# Antibody swaps against a bacterial core-binding domain

The target is a bacterial protein containing a core-binding (CB) domain. Its site is largely helical, with hydrophobic side chains set among basic ones and bordered by a loop. The binder is an antibody Fv.

Target sequence: MRTKHYSIRTEDAYVSWIRRYIFFHDKRHPQEMGVSEIEAFLTHLAVEEHVAASTQNQVLSTLLFLYREVLGKDLERPIDLHPCPQSGRHGRSQPVG

Starting design: VH: QVQLQESGAEVMKPGASVKISCKATGYSFTDYYMEWMKQRPGGGLEYIGEINYFLGMIYYNEKFKGKATFTADTSSNTAYMQLSSLTSEDSAVYYCARWDRGYQYWGQGTTLTVSS VL: DIELTQSPATLSVTPGDSVSLSCRASQSAYNNRHWYQQKSHEPPRLLIKYISTRLSGIPSRFSGSGSGTDFTLSINSVETEDFGMYFCGQDYNDPVTFGGGTKLEIK

Co-folded model of the target and the binder:
């Protein structure tokens, strides 16, 4: 197994997002996880942490890189970002209060 | 039965390097992560970082970048941490640990004394 | 970094007393907060994971609770084997951090 792409920049943000995702799922082996686990983590970030849409997109890109480039695993379906209160942070309106 | 066995205590001079080992038994080493901690006398625990062999990913706490280097030997189920350019600030007990919904498994600790 | 501030630094009590140890996080670590016990010359031992879940074999006199950024370890009727150091820890966000500790000692 070649690990050349793990020169995935050692930028703290990318490594830390992957680690948070893994800790969020009780450190299950990421090869055994997939779309449902990605969606659960992103939903947590949107609903509980209220992270901005730009941050949500960064996390999604990071996790897609993990699966496609590091693990070489095809995700069988698109990531479904459920309707949630995130549109205020990403778009034109935001929740009051 | 998960067990983590660290190498023995070390007495070192400033400027030297030391390599601490952590041998894992009771589970498949490559299916898990290895974490490292530092504890100075009377002080709290400090997280050094983690090696994830199957992703080829290593995380170092910023405080320990350039100080600690992680390696592993999967054939002997042994993780290693090298500490470089030792100073008296490096005198501490060092633990390897395995996270399993909290840090449930710990090595017995390796005492490092750095003195002139 | 999520800083964990434990208070008090020292609790001096008589066996049979009930005590509470406090840990405050500088920002929410959600459920990824745990309590560890450490006796002299031993590694830490995980007592309570995810705020309130005791590990198997931990006596029921230990309990955990928390809300927001605060969480608490309670010991009902301290026993002589309970004296030692107690640390809180979080693994929600990097770096993993621990509190400075509370020493539980005999009065």
């Amino acid at each position: 197994m070649r690990t050349k792409h793990y020169s995935i920049r050692t930028e703290d943000a990318y490594v830390s997002w992957i680690r948070r995702y893994i800790f969020f799922h009780d450190k299950r082996h990421p090869q055994e996880m997939g779309v449902s686990e990605i969606e659960a983590f992103l939903t947590h970030l949107a609903v509980e942490e209220h992270v901005a849409a730009s941050t949500q997109n960064q996390v999604l890109s990071t996790l897609l890189f993990l699966y496609r480039e590091v693990l070489g695993k095809d995700l069988e379906r698109p990531i479904d970002l459920h309707p949630c209160p995130q549109s205020g942070r990403h778009g034109r309106s935001q929740p009051v209060g | 039965q998960v067990q983590l066995q660290e190498s023995g205590a070390e007495v070192m001079k400033p400027g030297a390097s030391v390599k601490i080992s952590c041998k894992a038994t009771g589970y498949s080493f490559t299916d898990y992560y290895m974490e490292w901690m530092k504890q100075r006398p009377g002080g709290g625990l400090e997280y050094i970082g983690e090696i994830n062999y199957f992703l080829g990913m290593i995380y170092y706490n910023e405080k320990f970048k350039g100080k600690a280097t992680f390696t592993a030997d999967t054939s002997s189920n042994t993780a290693y941490m090298q500490l470089s350019s030792l100073t008296s600030e490096d005198s501490a007990v060092y633990y390897c640990a395995r996270w399993d919904r909290g840090y449930q498994y710990w090595g017995q600790g390796t005492t490092l004394t750095v003195s002139s | 970094d999520i800083e964990l501030t434990q208070s008090p630094a020292t609790l001096s009590v008589t066996p049979g007393d009930s005590v509470s140890l406090s840990c405050r996080a500088s920002q929410s670590a959600y459920n990824n907060r745990h309590w560890y016990q450490q006796k002299s010359h031993e590694p830490p031992r995980l007592l309570i994971k995810y705020i309130s879940t005791r590990l198997s074999g931990i006596p029921s006199r230990f309990s955990g609770s928390g809300s927001g950024t605060d969480f608490t370890l309670s010991i009902n009727s301290v026993e002589t084997e309970d004296f030692g150091m107690y640390f809180c820890g979080q693994d929600y966000n990097d770096p993993v951090t621990f509190g400075g500790g509370t020493k539980l000692e005999i009065k």

H: and L: mark the antibody's heavy and light chains, each numbered sequentially; unprefixed residues belong to the target. All structures and outcomes here are computed, and no affinity is measured. Each variant is built on and compared with the working design, the best so far, and its swaps are dropped unless stated otherwise.

## The heavy-chain loops and CDR-L1

Q: Is H:E50W with L:Y30D a gain, a loss or neutral for binding?

A: Neutral, as predicted. In CDR-H2, tryptophan gives up salt bridges to R19 and K27 but packs against V15 and R19. In CDR-L1, aspartate loses tyrosine's contacts with H44, E48 and E49 and puts negative charge near E49. The pose shifts and H:E35 pairs with R19 instead of K27, perhaps compensating.

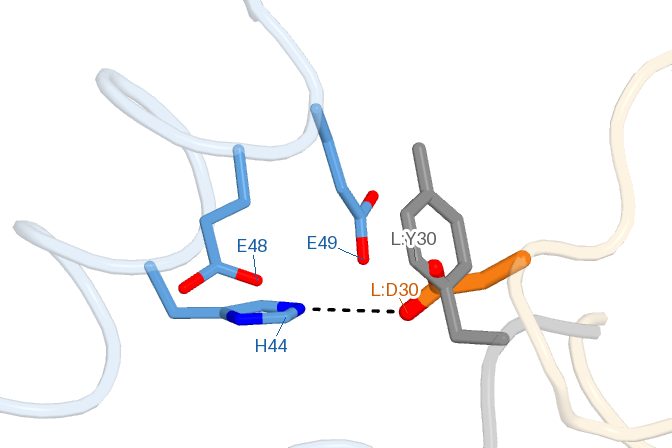
L:Y30D beside H44, E48 and E49, with the old side chain gray, the new one orange and target residues blue. In every panel, a dashed line is a polar contact in that particular model; only those that persist from model to model count as bonds in the text.

Q: What happens to binding if H:Y33F and H:F54S are introduced?

A: Predicted binding falls sharply, and no reliable pose emerges. H:Y33 in CDR-H1 rests against I22 and K27, and H:F54 in CDR-H2 against H29 and P30. Losing either the hydroxyl at H:33 or the ring at H:54 could be responsible.

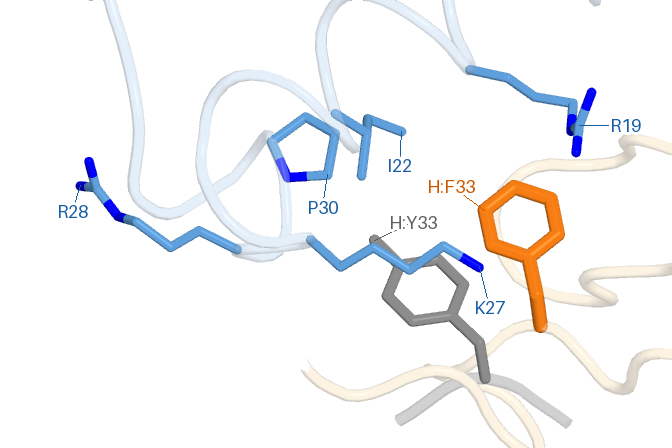
H:Y33F with R19, I22, K27, R28 and P30.

Q: How would you describe the impact of H:F54H and H:R101K?

A: Strongly negative in the model, which cannot place the antibody confidently. Histidine offers H29 and P30 a more polar ring, while lysine removes the broad guanidinium group from a CDR-H3 residue lying against D26. Either change may matter.

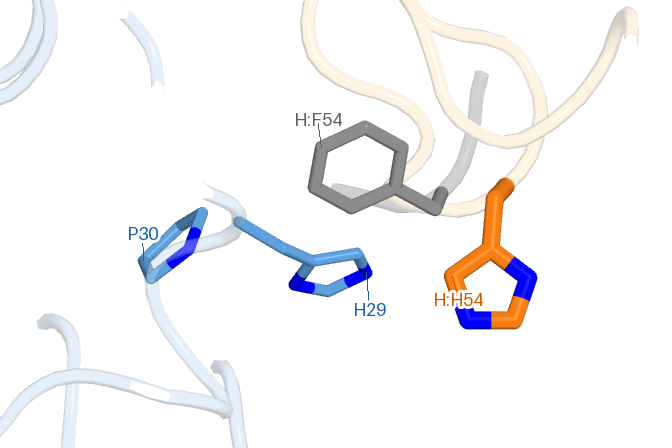
H:F54H near H29 and P30, overlaid on the earlier pose.

Q: Does H:Y33T with H:Y103F count as a gain, a loss or neutral?

A: Neutral for predicted binding. Threonine replaces packing on I22 and K27 with a hydrogen bond to K27, so a ring at H:33 seems dispensable. In CDR-H3, H:103 goes from grazing F23 to making no lasting contact.

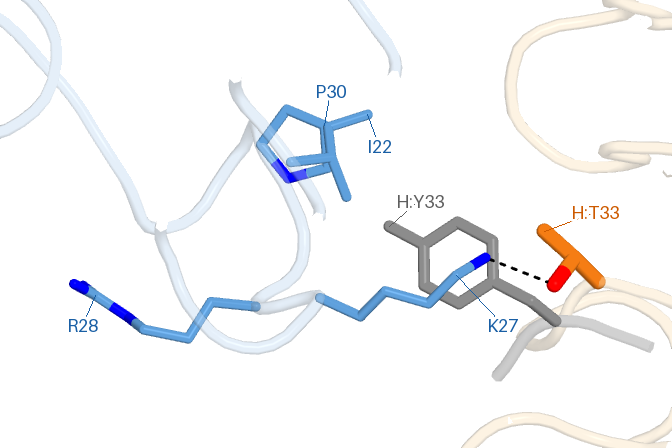
H:Y33T with I22, K27, R28 and P30.

Q: What do H:Y33L and H:M57F do to binding?

A: Predicted binding increases, and this variant becomes the working design. In CDR-H2, methionine's packing on V15 and I18 becomes phenylalanine's on V15 and R19; a flat ring plausibly suits both valine and arginine's long side chain. Leucine only brushes F23, but the pose shifts and H:Y32 hydrogen-bonds to the backbone of K27 and R28. Neither swap can be credited alone.

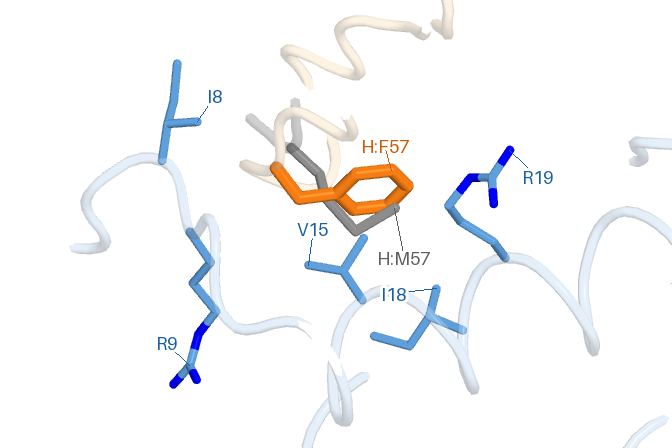
H:M57F with I8, R9, V15, I18 and R19.

Q: What is the impact of H:Y53P and H:F57M?

A: Strongly negative, the model suggests, with no dependable pose. Methionine removes the ring from V15 and R19, though the starting design accommodates it. H:Y53 has no stable target contact, but proline restricts the backbone and may distort CDR-H2.

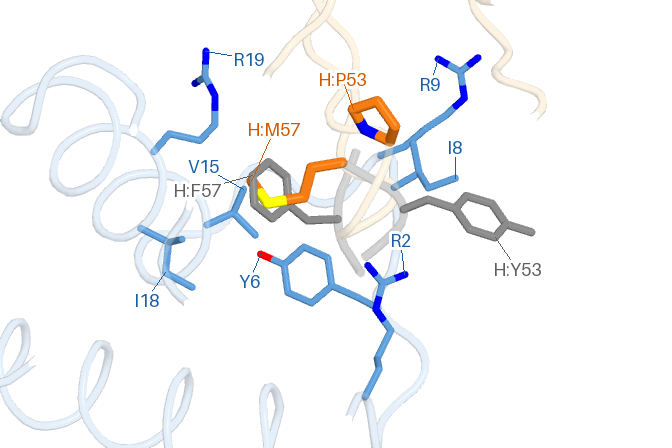
H:F57M and H:Y53P with R2, Y6, I8, R9, V15, I18 and R19.

## CDR-L3 and the heavy-chain loops

Q: How should L:N93S with L:D94T be labelled: gain, loss or neutral?

A: A large predicted loss, leaving the pose uncertain. L:N93 only skims R20, whereas L:D94 hydrogen-bonds to S16 and forms a salt bridge with R19. Uncharged threonine cannot keep that bridge, making it the likelier cause.

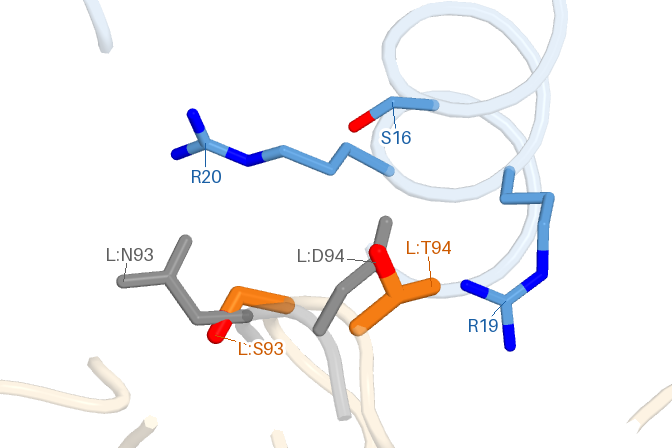
L:D94T and L:N93S near S16, R19 and R20, overlaid on the earlier pose.

Q: If H:W99S and L:V96I go in, what happens to binding?

A: Predicted binding stays put. In CDR-H3, serine loses tryptophan's hydrogen bond to the D26 backbone but still touches K27. The larger isoleucine in CDR-L3 turns a glancing contact with F23 into packing, and L:Y50 settles against F24, possibly offsetting the loss.

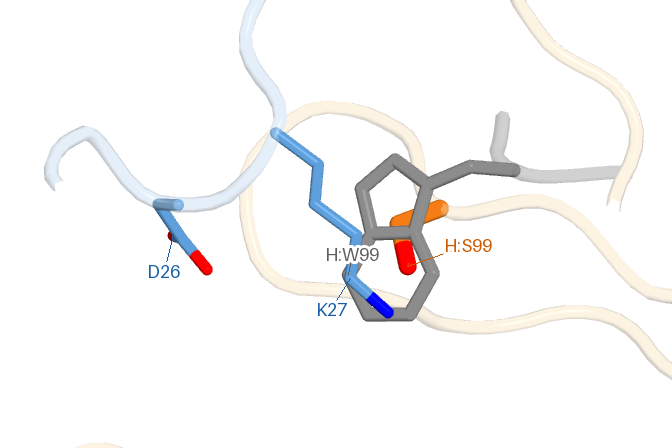
H:W99S with D26 and K27.

Q: How would you describe the effect of H:Y59K and L:Y92R?

A: Strongly negative for predicted binding, with no convincing pose. H:Y59 in CDR-H2 lies against R19, while L:Y92 packs against and hydrogen-bonds to R20, H44 and E49. Both swaps replace a ring with positive charge beside a target arginine, so repulsion and lost packing are plausible causes.

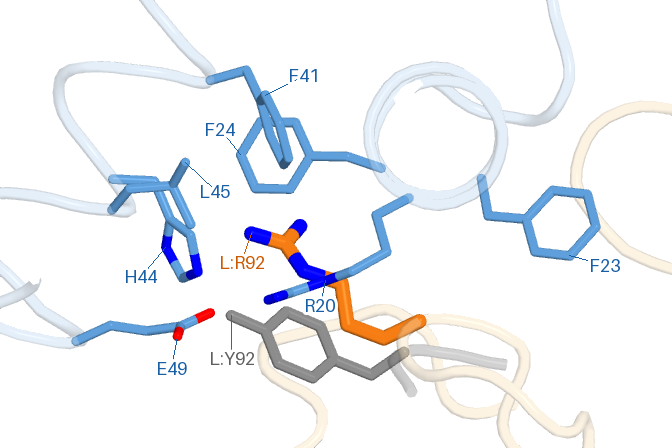
L:Y92R near R20, F23, F24, F41, H44, L45 and E49, overlaid on the earlier pose.

Q: Is H:L33V with H:E50Q a gain, a loss or neutral?

A: A large computed loss, without a trustworthy pose. Valine shortens a residue that scarcely reaches F23, and glutamine cancels the charge that pairs H:E50 with R19. That bridge is not the whole explanation, since the earlier H:E50W variant loses it and holds level.

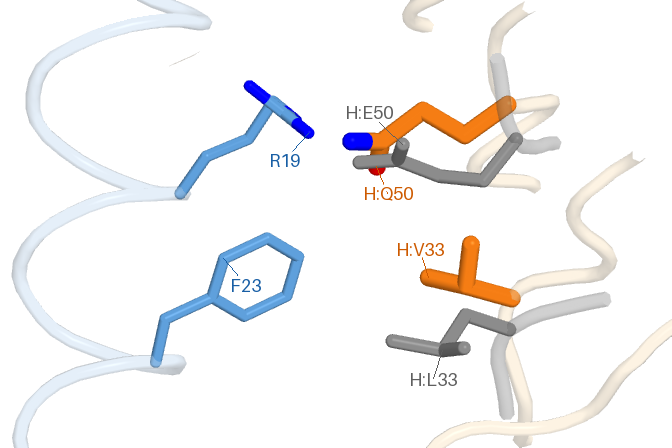
H:E50Q and H:L33V near R19 and F23, overlaid on the earlier pose.

Q: What happens to binding with L:D91F and L:D94L?

A: It is predicted to drop sharply. Phenylalanine packs on F23, as aspartate does. Leucine touches S16 and R19 but forms neither the hydrogen bond nor the salt bridge. The pose shifts, costing H:Y59 its R19 contact and H:W99 its bond to D26. Removing two acids probably suits this basic surface poorly.

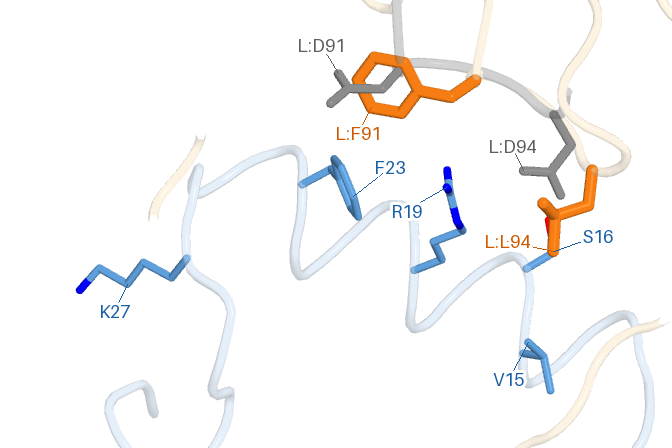
L:D94L and L:D91F with V15, S16, R19, F23 and K27.

Q: What is the effect of H:F54V and L:Y92M?

A: Strongly negative, by prediction, and no pose is well supported. Valine has less reach than the ring touching H29 and L71. Methionine lacks the ring and hydroxyl that tyrosine presents to R20, H44 and E49. Both swaps may weaken the fit.

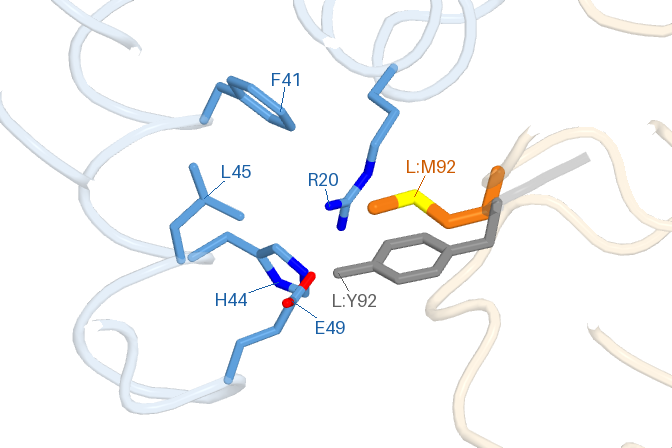
L:Y92M near R20, F41, H44, L45 and E49, overlaid on the earlier pose.

## CDR-H1 and CDR-L1

Q: Would you label H:D31E with L:N32D a gain, a loss or neutral?

A: A predicted loss. The backbone hydrogen bond from H:31 to H29 fades to a light touch. L:32 loses its bond to the F23 backbone and merely grazes F23 and F24, probably because aspartate cannot donate a hydrogen bond as asparagine's amide can.

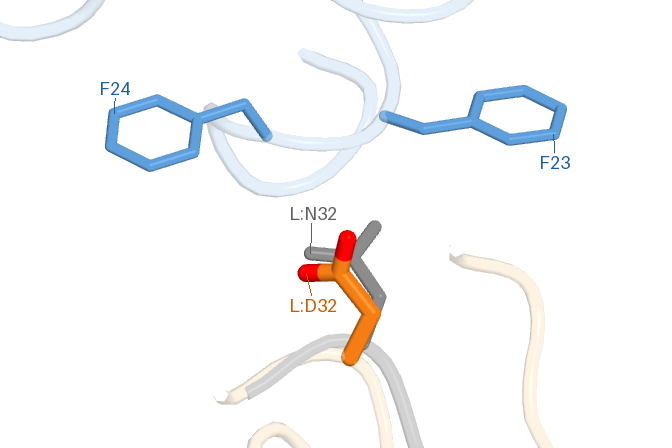
L:N32D with F23 and F24.

Q: How does binding respond to H:Y32L and L:Y30S?

A: It holds steady in the prediction. Leucine gives up hydrogen bonds to the K27 and R28 backbone and only brushes H29. Serine keeps little of tyrosine's contact with H44, E48 and E49. The contacts do not explain why so little changes.

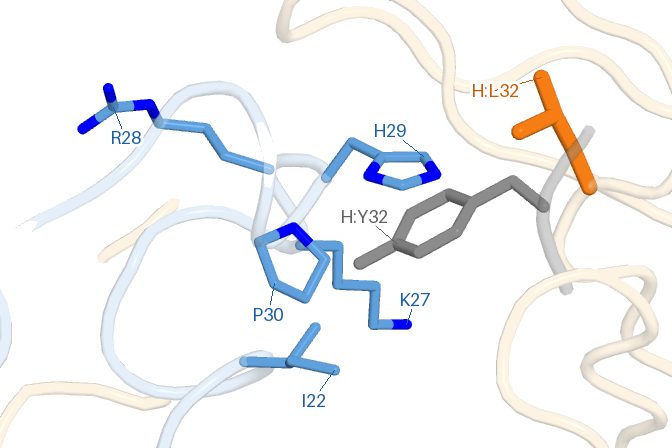
H:Y32L with I22, K27, R28, H29 and P30.

## CDR-H2, CDR-H3 and the light chain

Q: How would you describe the impact of H:Y59Q and H:G102R?

A: Positive for predicted binding, and this variant becomes the working design. Glutamine packs on R19 as tyrosine does, while H:102 in CDR-H3 has no persistent target contact before or after. The benefit may be indirect: the pose shifts, bringing H:L33 against F23 and K27 and H:E50 against F23, while H:Y32 loses its backbone bonds. Which swap drives this is unresolved.

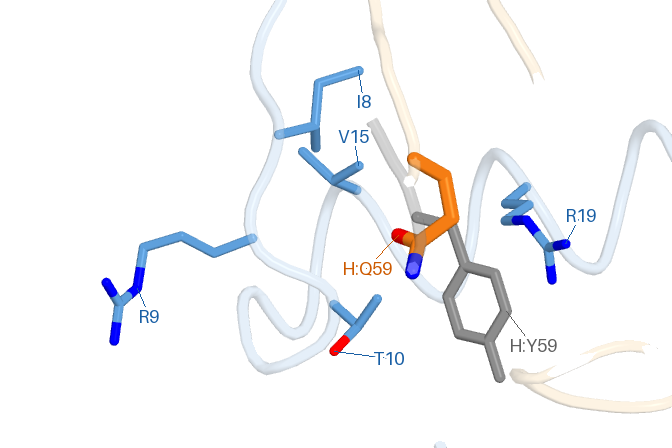
H:Y59Q with I8, R9, T10, V15 and R19.

Q: Is L:Y30H with L:Y50N a gain, a loss or neutral?

A: A loss, as modelled. Histidine keeps H44 and E48 but loses E49. In CDR-L2, L:Y50 packs on F24 and D26 and bonds to the F23 and D26 backbone, whereas asparagine manages only a hydrogen bond to D26. H:W99 and H:R101 also lose D26 contacts, suggesting a looser grip on this loop.

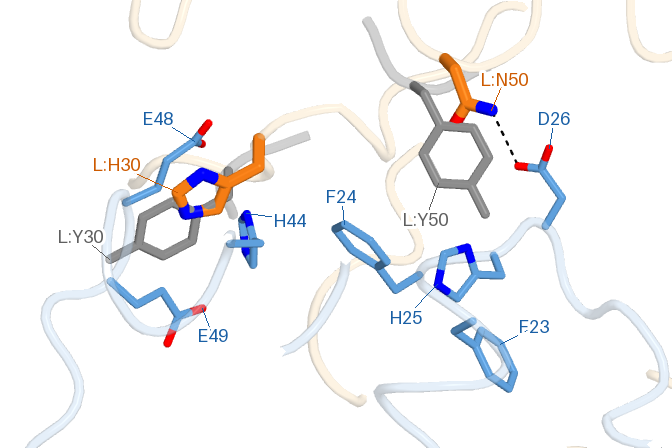
L:Y30H and L:Y50N with F23, F24, H25, D26, H44, E48 and E49.

Q: What happens to binding after H:F54L and L:N93W?

A: Predicted binding stays about the same. Leucine keeps H29 but loses P30, while tryptophan packs on R20 where asparagine only skims R19. The pose shifts, and these changes may balance out.

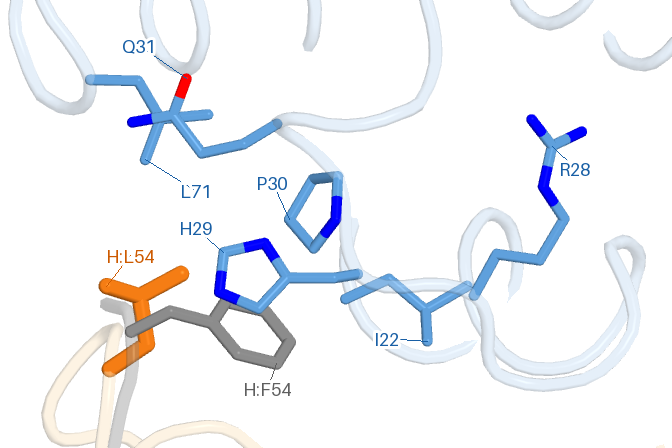
H:F54L with I22, R28, H29, P30, Q31 and L71.

Q: What is the impact of L:Y30D and L:K49Y?

A: Strongly negative in the computation, which finds no secure pose. Aspartate replaces a ring lying against H44 and the acidic E48 and E49, and tyrosine removes the salt bridge from framework residue L:K49 to D26. An earlier neutral variant includes L:Y30D, so suspicion leans toward L:K49Y, although the background differs.

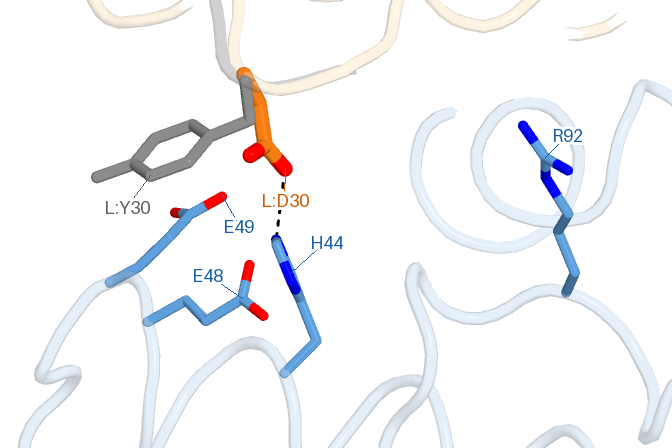
L:Y30D with H44, E48, E49 and R92.

## What the target wants

The best design carries H:Y33L, H:M57F, H:Y59Q and H:G102R. Its predicted binding is far better than the starting design's, and its interface is modelled with confidence.

Final design: VH: QVQLQESGAEVMKPGASVKISCKATGYSFTDYLMEWMKQRPGGGLEYIGEINYFLGFIQYNEKFKGKATFTADTSSNTAYMQLSSLTSEDSAVYYCARWDRRYQYWGQGTTLTVSS VL: DIELTQSPATLSVTPGDSVSLSCRASQSAYNNRHWYQQKSHEPPRLLIKYISTRLSGIPSRFSGSGSGTDFTLSINSVETEDFGMYFCGQDYNDPVTFGGGTKLEIK

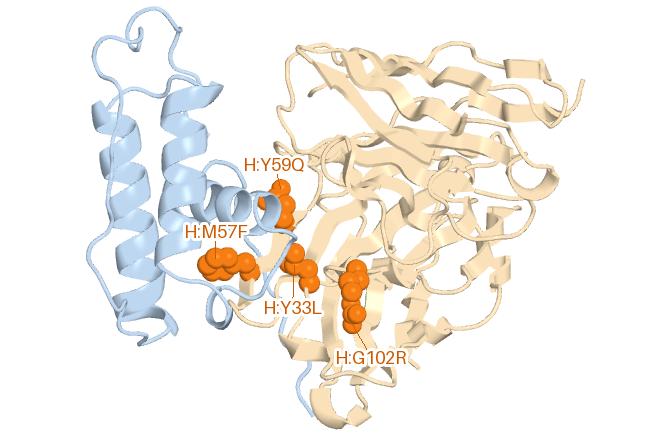
The final complex, with the target pale blue, the binder pale orange and side chains that differ from the start as orange spheres.

The predictions favor hydrophobic packing combined with complementary charge, though paired swaps make each position's role an inference. H:F57 covers I8, V15 and I18, H:L33 meets F23 and K27, and H:54 seems to want a sizeable nonpolar side chain at H29. Acids face the basic residues, with H:E50 at R19 and H:E35 and L:D91 at K27, while L:K49 pairs with D26. Tyrosines at L:50 and L:92 supply both packing and hydrogen bonds, neutral H:Q59 lies against R19, and L:N32 bonds to the F23 backbone.

The predictions argue against new positive charge beside R19 or R20, proline at H:53, small or polar residues at H:54, and removing the charge at L:49 or L:94, although the final model shows no L:D94 salt bridge. H:32, H:99 and L:30 appear more forgiving, each accepting a smaller side chain in a neutral variant.